# Shaping a nanobody against ferrous iron transport protein A

The starting design is a 123-residue nanobody, modelled with its three binding loops (CDRs) against a helix and a strand of ferrous iron transport protein A from the Terrabacteria group. All structures and binding outcomes here are computed rather than measured.

Target sequence: MILPIANTERDYVILEVAGTDKLRQYLASLGIIKGKSLRIMSQGKTGTIILVNETRLALNYDIAKLITIA

Starting nanobody: QVQLVESGGGLAKPGGSLRLSCVATGTSVRIAAMGWYRQAPGKDRELVAEILINGSINYADSVKGRFTISRDDAKNAVYLQMSDLKSEDTAVYYCNILTTDRRGGIRVLLDYWGQGTRVTVSS

Predicted complex (target, then binder):
Amino acid sequence: MILPIANTERDYVILEVAGTDKLRQYLASLGIIKGKSLRIMSQGKTGTIILVNETRLALNYDIAKLITIA
Amino acid sequence: QVQLVESGGGLAKPGGSLRLSCVATGTSVRIAAMGWYRQAPGKDRELVAEILINGSINYADSVKGRFTISRDDAKNAVYLQMSDLKSEDTAVYYCNILTTDRRGGIRVLLDYWGQGTRVTVSS
């Protein structure tokens, strides 16, 4: 499922990251790459807050929708 | 707040040169990924050149050997040097910067675009 529709307070494994090469590489540098885990801290109208690599990261919908998790 | 100001567009003849500038405020280009895109009338916006977060540089095949992207950390700016201009290069050119800002204990990933600068290449 895509990141913006997933339940909060849970851990997920990243299955796929879509988008341009620039965006995918930027996300990878923050720990958002296939096979890594993240935790969803909150979901809101303005985006998703995740915990990844011990850092809280806020992603707007246009970026968050590019991340597929299980 | 991040702002991007593009300049340097204008009218050029085939074979000519122009230098586009993108000056950023509110973030550092040193820690960002950045790029130049263009949109010709009736076409989709396309990548021209980019600097990735790891420092690697990519060019569209149509501009390789003619255009050079660069970064000036002291001026907090991104440049596109355009040489051997062709009529096909006529478009509005947009600067893009992908970066994070810190808001309290949260990093916010943000994708910023300039207003565009027009380049016209005609005889």
């Amino acid at each position: 499922m895509i990141l913006p529709i997933a339940n909060t307070e849970r851990d997920y494994v990243i299955l796929e990251v879509a988008g341009t090469d620039k965006l995918r590489q930027y996300l990878a540098s923050l720990g958002i790459i296939k096979g890594k885990s993240l935790r969803i801290m909150s979901q809101g109208k303005t985006g998703t807050i995740i915990l990844v690599n011990e850092t809280r990261l806020a992603l707007n919908y246009d970026i968050a929708k590019l991340i597929t998790i299980a | 707040q991040v702002q991007l100001v593009e300049s340097g567009g204008g009218l050029a003849k085939p074979g000519g040169s122009l230098r586009l500038s993108c000056v950023a405020t509110g973030t550092s280009v040193r820690i960002a990924a950045m790029g130049w895109y263009r949109q010709a009338p009736g076409k989709d916006r396309e990548l021209v050149a980019e600097i990735l977060i790891n420092g690697s540089i990519n060019y569209a095949d149509s501009v390789k050997g003619r255009f050079t992207i660069s970064r000036d950390d002291a001026k907090n700016a991104v440049y596109l040097q355009m040489s051997d201009l062709k009529s096909e290069d006529t478009a509005v050119y947009y600067c893009n910067i992908l970066t994070t800002d810190r808001r309290g204990g949260i990093r916010v990933l943000l994708d910023y675009w300039g207003q565009g600068t027009r380049v016209t290449v005609s005889s």

Numbering is sequential along each chain, not by an antibody scheme. Binder residues A33 in CDR1, L52, I53 and N54 in CDR2, and L98 and T100 in CDR3 gather around the target helix carrying K22, L23, Q25 and Y26. Binder N96 hydrogen-bonds to target K22, while binder E50 lies near the similarly charged target D21.

Further along CDR3, binder residues 106 to 109 run beside the target strand, with backbone hydrogen bonds to its R56 and A58. Each variant is compared with the parent sequence, meaning the best design so far.

## L52P

Problem: Does L52P in CDR2 favour binding or disfavour it?

Solution: It is predicted to disfavour it. Binder L52 rests against target K22 and Q25, and with proline no reliable complex emerges. Proline shortens the side chain's reach and restricts the backbone, and either could be responsible.

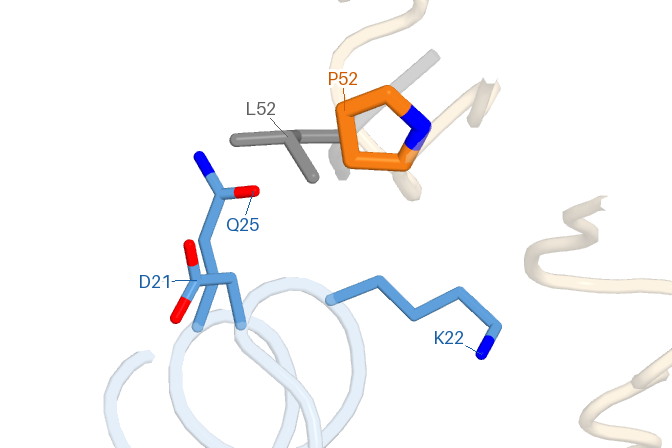
L52P beside target D21, K22 and Q25, with the old side chain gray, the new one orange and target residues blue. Throughout, dashed lines are the polar contacts of just the one model drawn; the text counts only contacts that most of the models share.

## N54T

Problem: How does N54T in CDR2 stack up against the parent sequence?

Solution: Far behind it in predicted binding. Binder N54 lies against target Q25, whereas the threonine variant has no dependable placement. Asparagine readily adopts turn conformations, which a branched threonine may resist.

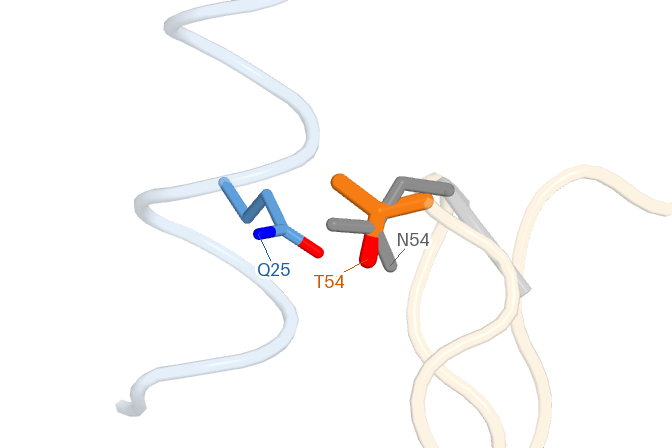
N54T laid onto the parent's pose, near target Q25.

## L52Y

Problem: Does L52Y cost us anything in binding?

Solution: No cost; predicted binding holds. Tyrosine keeps the contacts with target K22 and Q25 and also reaches D21, while binder E50 no longer sits near that acidic residue. These apparent advantages bring no clear gain, so the parent sequence stays.

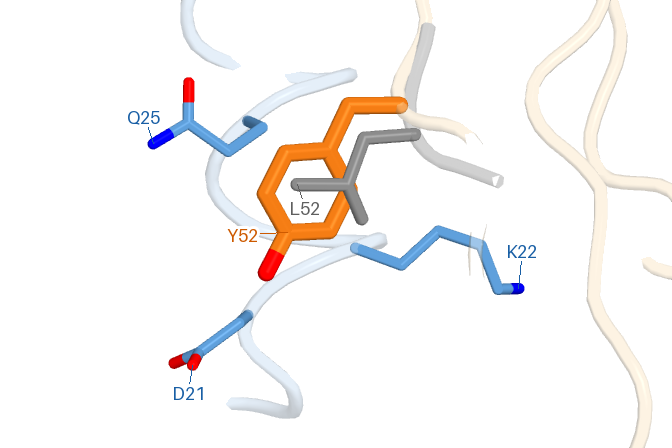
L52Y with target D21, K22 and Q25.

## I53S

Problem: Should we expect I53S in CDR2 to leave binding intact, or change it?

Solution: Expect a change, much for the worse. Binder I53 covers target Q25 and Y26, and the serine variant cannot be placed with confidence. A small polar group probably cannot replace the nonpolar surface that isoleucine offers the aromatic ring.

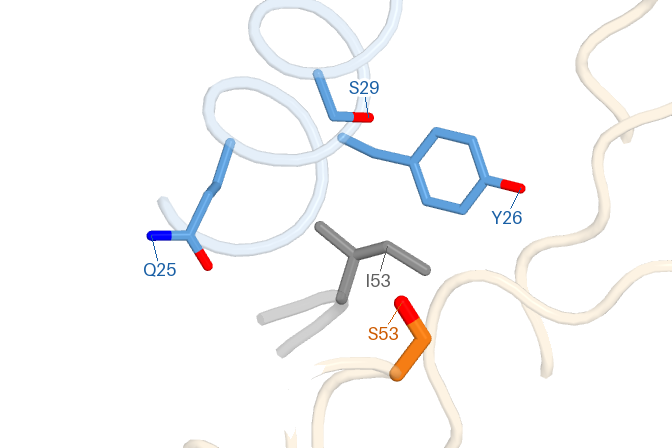
I53S laid onto the parent's pose, with target Q25, Y26 and S29.

## N54S

Problem: Does the N54S variant gain or lose affinity?

Solution: It loses a great deal of predicted affinity. The parent's contact with target Q25 gives way to an uncertain complex. Serine is unbranched, so branching cannot explain both losses here; asparagine's amide or its backbone preferences may be what matters.

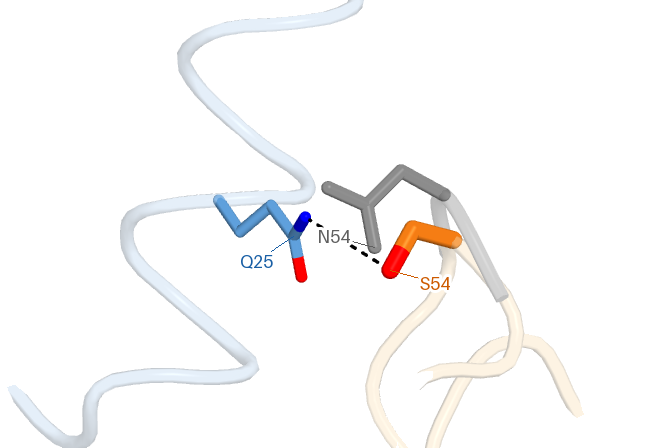
N54S beside target Q25.

## R107S

Problem: What would you expect R107S in CDR3 to do to binding strength, if anything?

Solution: Probably weaken it greatly. Binder R107 leans on target T55 and pairs its backbone with target R56 and A58. Serine could in principle make those bonds, yet no convincing complex forms, suggesting that the side chain helps support the pairing.

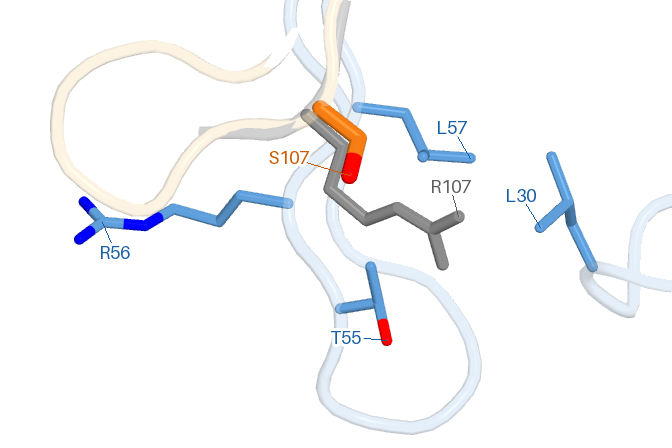
R107S with target L30, T55, R56 and L57.

## A33M

Problem: Does A33M in CDR1 favour binding or disfavour it?

Solution: It disfavours it, by prediction. The methyl group of binder A33 fits against target K22 and Y26. With methionine the binding arrangement becomes uncertain, perhaps because the longer chain has too little room.

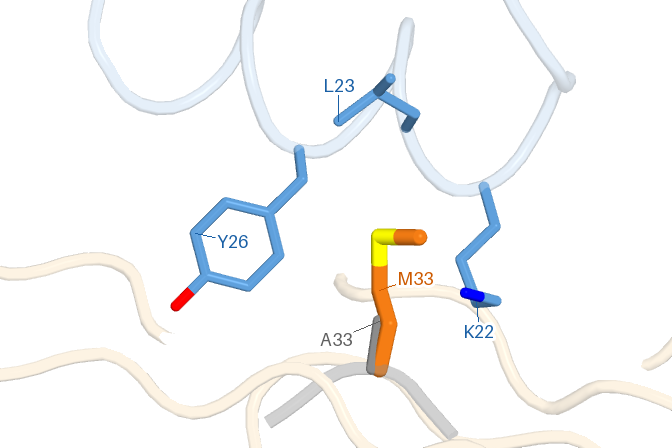
A33M laid onto the parent's pose, with target K22, L23 and Y26.

## R107L

Problem: How does R107L stack up against the parent sequence?

Solution: Ahead of it in predicted binding, and the mutation is carried forward. Leucine keeps the contact with target T55 and the backbone bonds to R56 and A58, so the contacts alone do not explain the gain. Taken with the serine result, it suggests that a substantial hydrocarbon portion matters more here than positive charge.

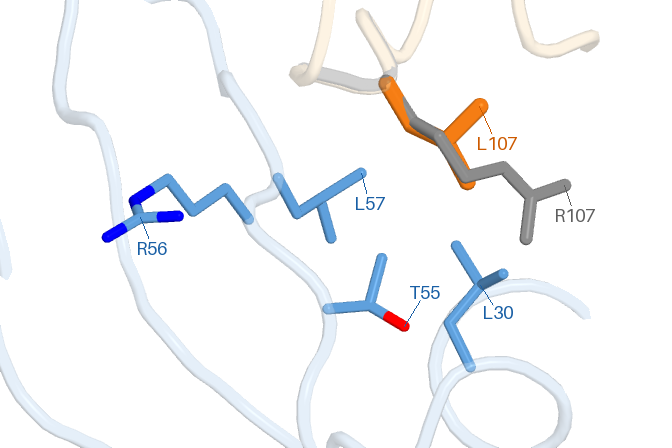
R107L with target L30, T55, R56 and L57.

## I31T

Problem: Does I31T in CDR1 cost us anything in binding?

Solution: No, computed binding is about the same. Both isoleucine and threonine only graze target Y26, which may be why added polarity is tolerated. The parent sequence keeps I31.

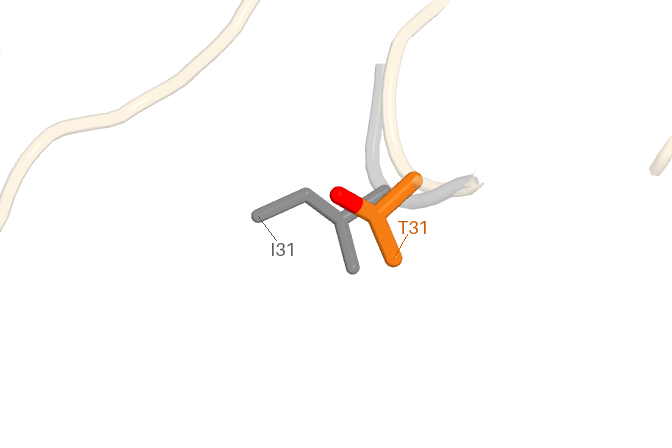
I31T, with no target residue near enough to be drawn.

## L52V

Problem: Should we expect L52V to leave binding intact, or change it?

Solution: Expect a change for the worse. Valine hardly reaches target K22 and Q25, and the interface shifts. Binder A33, N54 and L98 lose their packing against target Y26, Q25 and K22, respectively.

Binder Y37 now meets target T20 and hydrogen-bonds to K22, and binder L107 reaches target L30, apparently without compensating. Position 52 seems to need the reach that leucine and tyrosine have and that valine and proline lack.

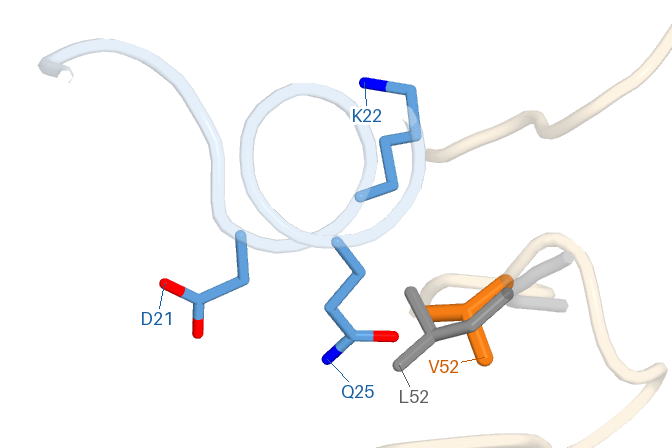
L52V with target D21, K22 and Q25.

## G105S

Problem: Does the G105S variant, altered in CDR3, gain or lose affinity?

Solution: Neither; predicted affinity is roughly conserved. Glycine and serine alike only brush target R56, so a small side chain seems to fit without contributing. The mutation is not kept.

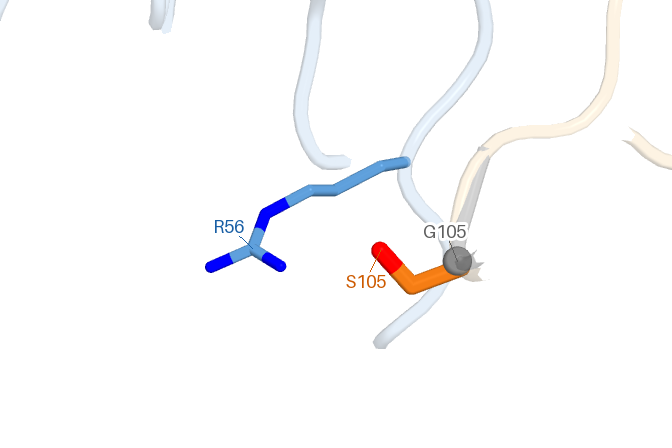
G105S beside target R56.

## L98P

Problem: What would you expect L98P in CDR3 to do to binding strength?

Solution: Probably weaken it severely. Binder L98 nestles among target K22, L23 and Y26, and the proline variant finds no trustworthy fit. Proline likely sacrifices that packing and, lacking a backbone NH, may also distort the loop's base.

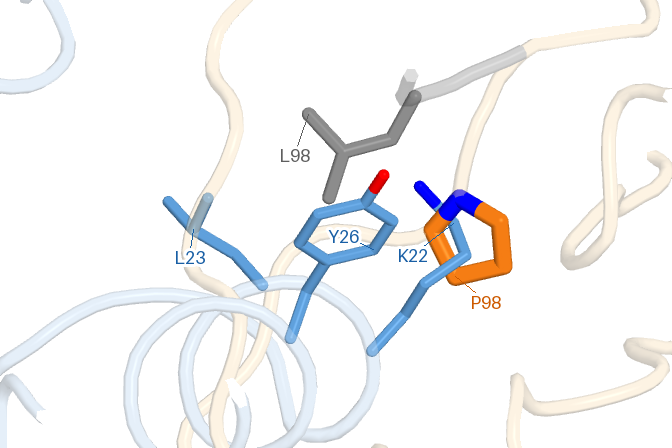
L98P laid onto the parent's pose, with target K22, L23 and Y26.

## M34R

Problem: Does M34R in CDR1 favour binding or disfavour it?

Solution: It strongly disfavours modelled binding. Binder M34 scarcely meets target K22, so lost contact hardly explains why the variant has no reliable placement. This position usually points into a nanobody's core, where a charge could unsettle the loops.

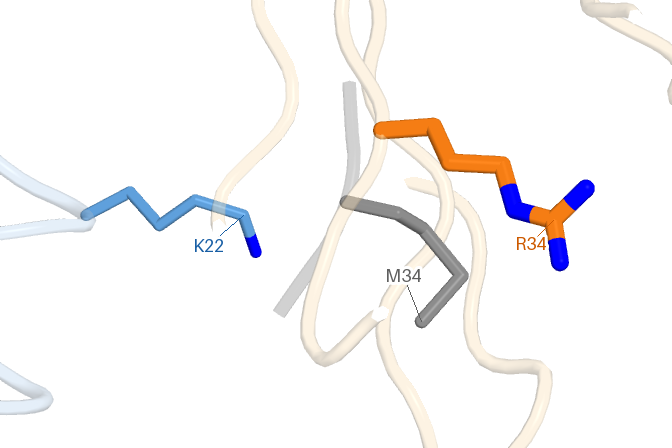
M34R near target K22.

## D111E

Problem: How does D111E in CDR3 stack up against the parent sequence?

Solution: Ahead of it in predicted binding, so it joins R107L in the parent sequence. Aspartate skims target I63, whereas the longer glutamate skims target K22. Elsewhere, binder L107 gains packing against target L57, and binder T100 loses its backbone hydrogen bond to target Y26. Attraction to the lysine or a better seated CDR3 might help, though no salt bridge is evident.

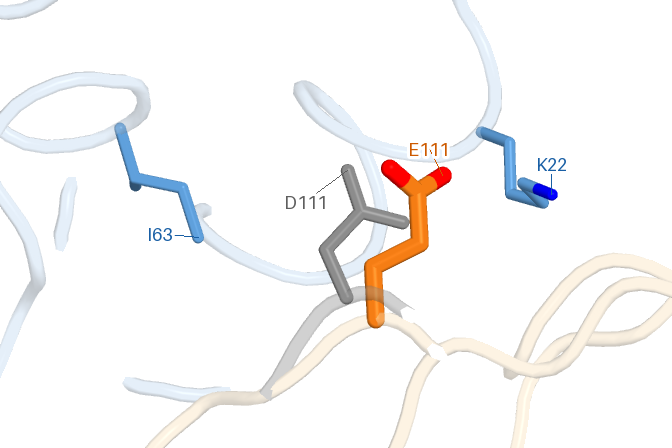
D111E with target K22 and I63.

## A32S

Problem: Does A32S in CDR1 cost us anything in binding?

Solution: No, it gains predicted binding and is carried forward with R107L and D111E. Alanine and serine both make only glancing contact with target Y26, leaving the gain unexplained. The new hydroxyl might steady the loop.

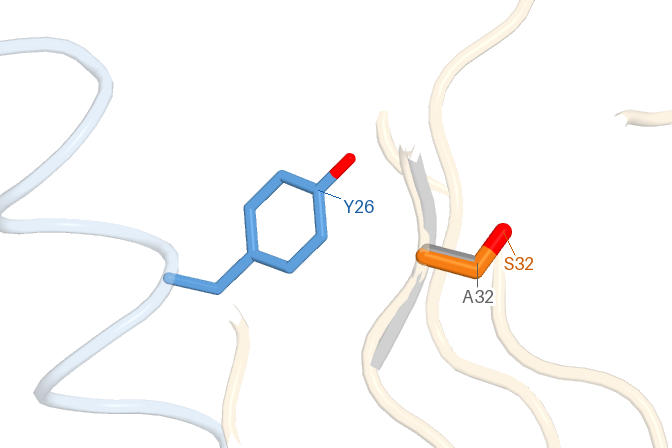
A32S near target Y26.

## L109Y

Problem: Should we expect L109Y in CDR3 to leave binding intact, or change it?

Solution: Expect a large change for the worse. Binder L109 sits in a hydrophobic cluster of target Y26, L27, L59 and I63, with its backbone bonded to target A58. The tyrosine variant yields no credible complex, probably because its larger, hydroxyl-tipped ring suits this space poorly.

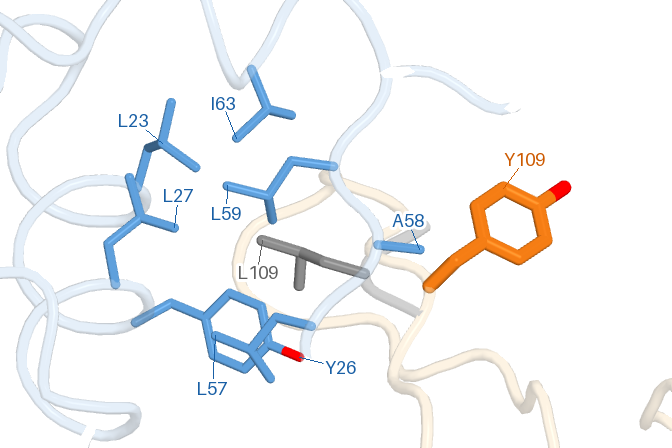
L109Y among target residues including Y26, L27, A58, L59 and I63.

## I106K

Problem: Does the I106K variant, altered in CDR3, gain or lose affinity?

Solution: It loses predicted affinity. In the parent sequence, I106 lies against target R56 and A58; lysine keeps both and adds target I49. The extra contact may be outweighed by placing a positive charge beside the arginine, or by giving up isoleucine's preference for strands.

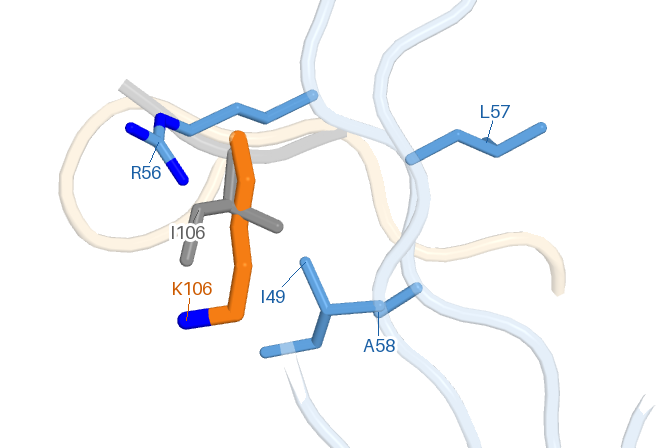
I106K with target I49, R56, L57 and A58.

## A33L

Problem: What would you expect A33L to do to binding strength?

Solution: Probably weaken it sharply. Where alanine tucks against target K22 and Y26, leucine leaves the nanobody without a well-defined position. As with methionine, crowding is the likely cause.

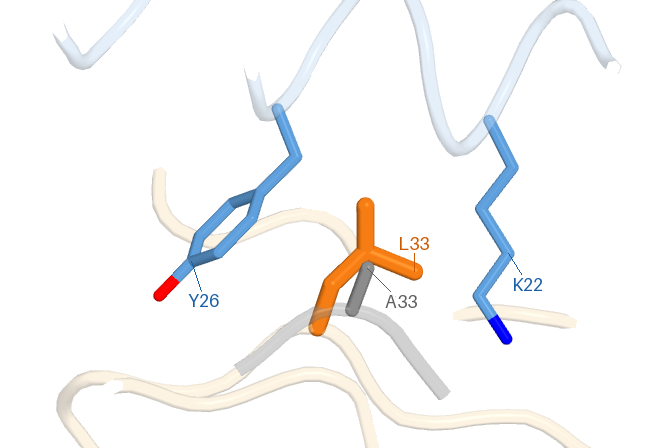
A33L with target K22 and Y26.

## A33V

Problem: Does A33V favour binding or disfavour it?

Solution: It heavily disfavours predicted binding. Valine still meets target K22 but loses Y26. Binder T100 regains its backbone hydrogen bond to that tyrosine, and binder E50 is no longer close to target D21, yet neither rescues the variant. Even modest added bulk appears to disturb the fit against the helix.

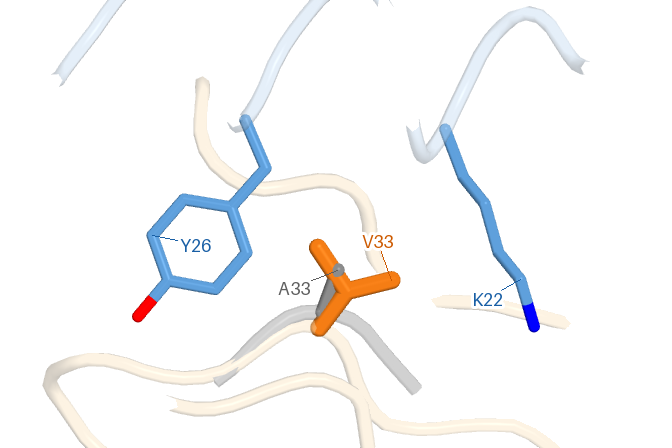
A33V with target K22 and Y26.

## The design with A32S, R107L and D111E

The best design overall carries these three mutations and is predicted to bind far better than the start, with a confidently modelled interface. In it, binder I31 makes a backbone hydrogen bond to target Y26, while binder L52 and N54 no longer pack against target Q25.

Final nanobody: QVQLVESGGGLAKPGGSLRLSCVATGTSVRISAMGWYRQAPGKDRELVAEILINGSINYADSVKGRFTISRDDAKNAVYLQMSDLKSEDTAVYYCNILTTDRRGGILVLLEYWGQGTRVTVSS

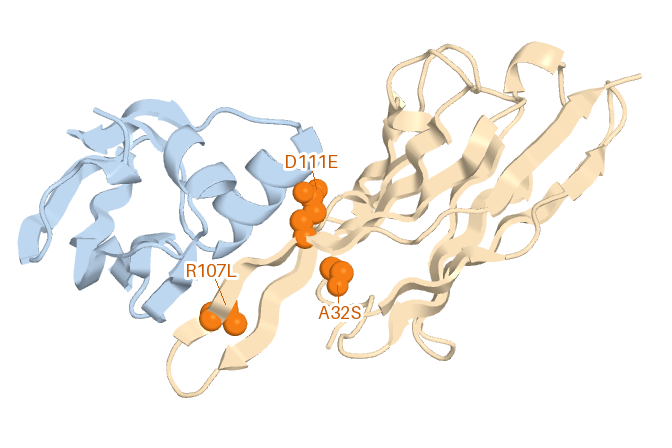
The whole final complex, with the target pale blue, the binder pale orange and the side chains changed by A32S, R107L and D111E as orange spheres.

## What this target wants from a binder

At the target helix, the predictions favour close, largely nonpolar packing around K22, Q25 and Y26. On the binder, that means a tiny alanine at 33, the reach of leucine or tyrosine at 52, and hydrophobic I53 and L98, with N96 supplying a hydrogen bond. Asparagine is preferred to serine or threonine at 54, possibly for loop shape.

At the target strand, they favour backbone pairing with R56 and A58, supported by aliphatic side chains at binder positions 106 to 109. Leucine does best of those tried at 107, and binder L109 links the strand contact to the target's hydrophobic cluster. At the margins, binder S32 and E111 are favoured for less certain reasons, while positions 31 and 105 tolerate the small polar residues tried.

The predictions argue against enlarging binder residue 33, proline at 52 or 98, valine at 52, serine at 53 or 107, positive charge at 34 or 106, and tyrosine at 109. They favour side chains that fit the available space, and an added contact does not by itself make a better design.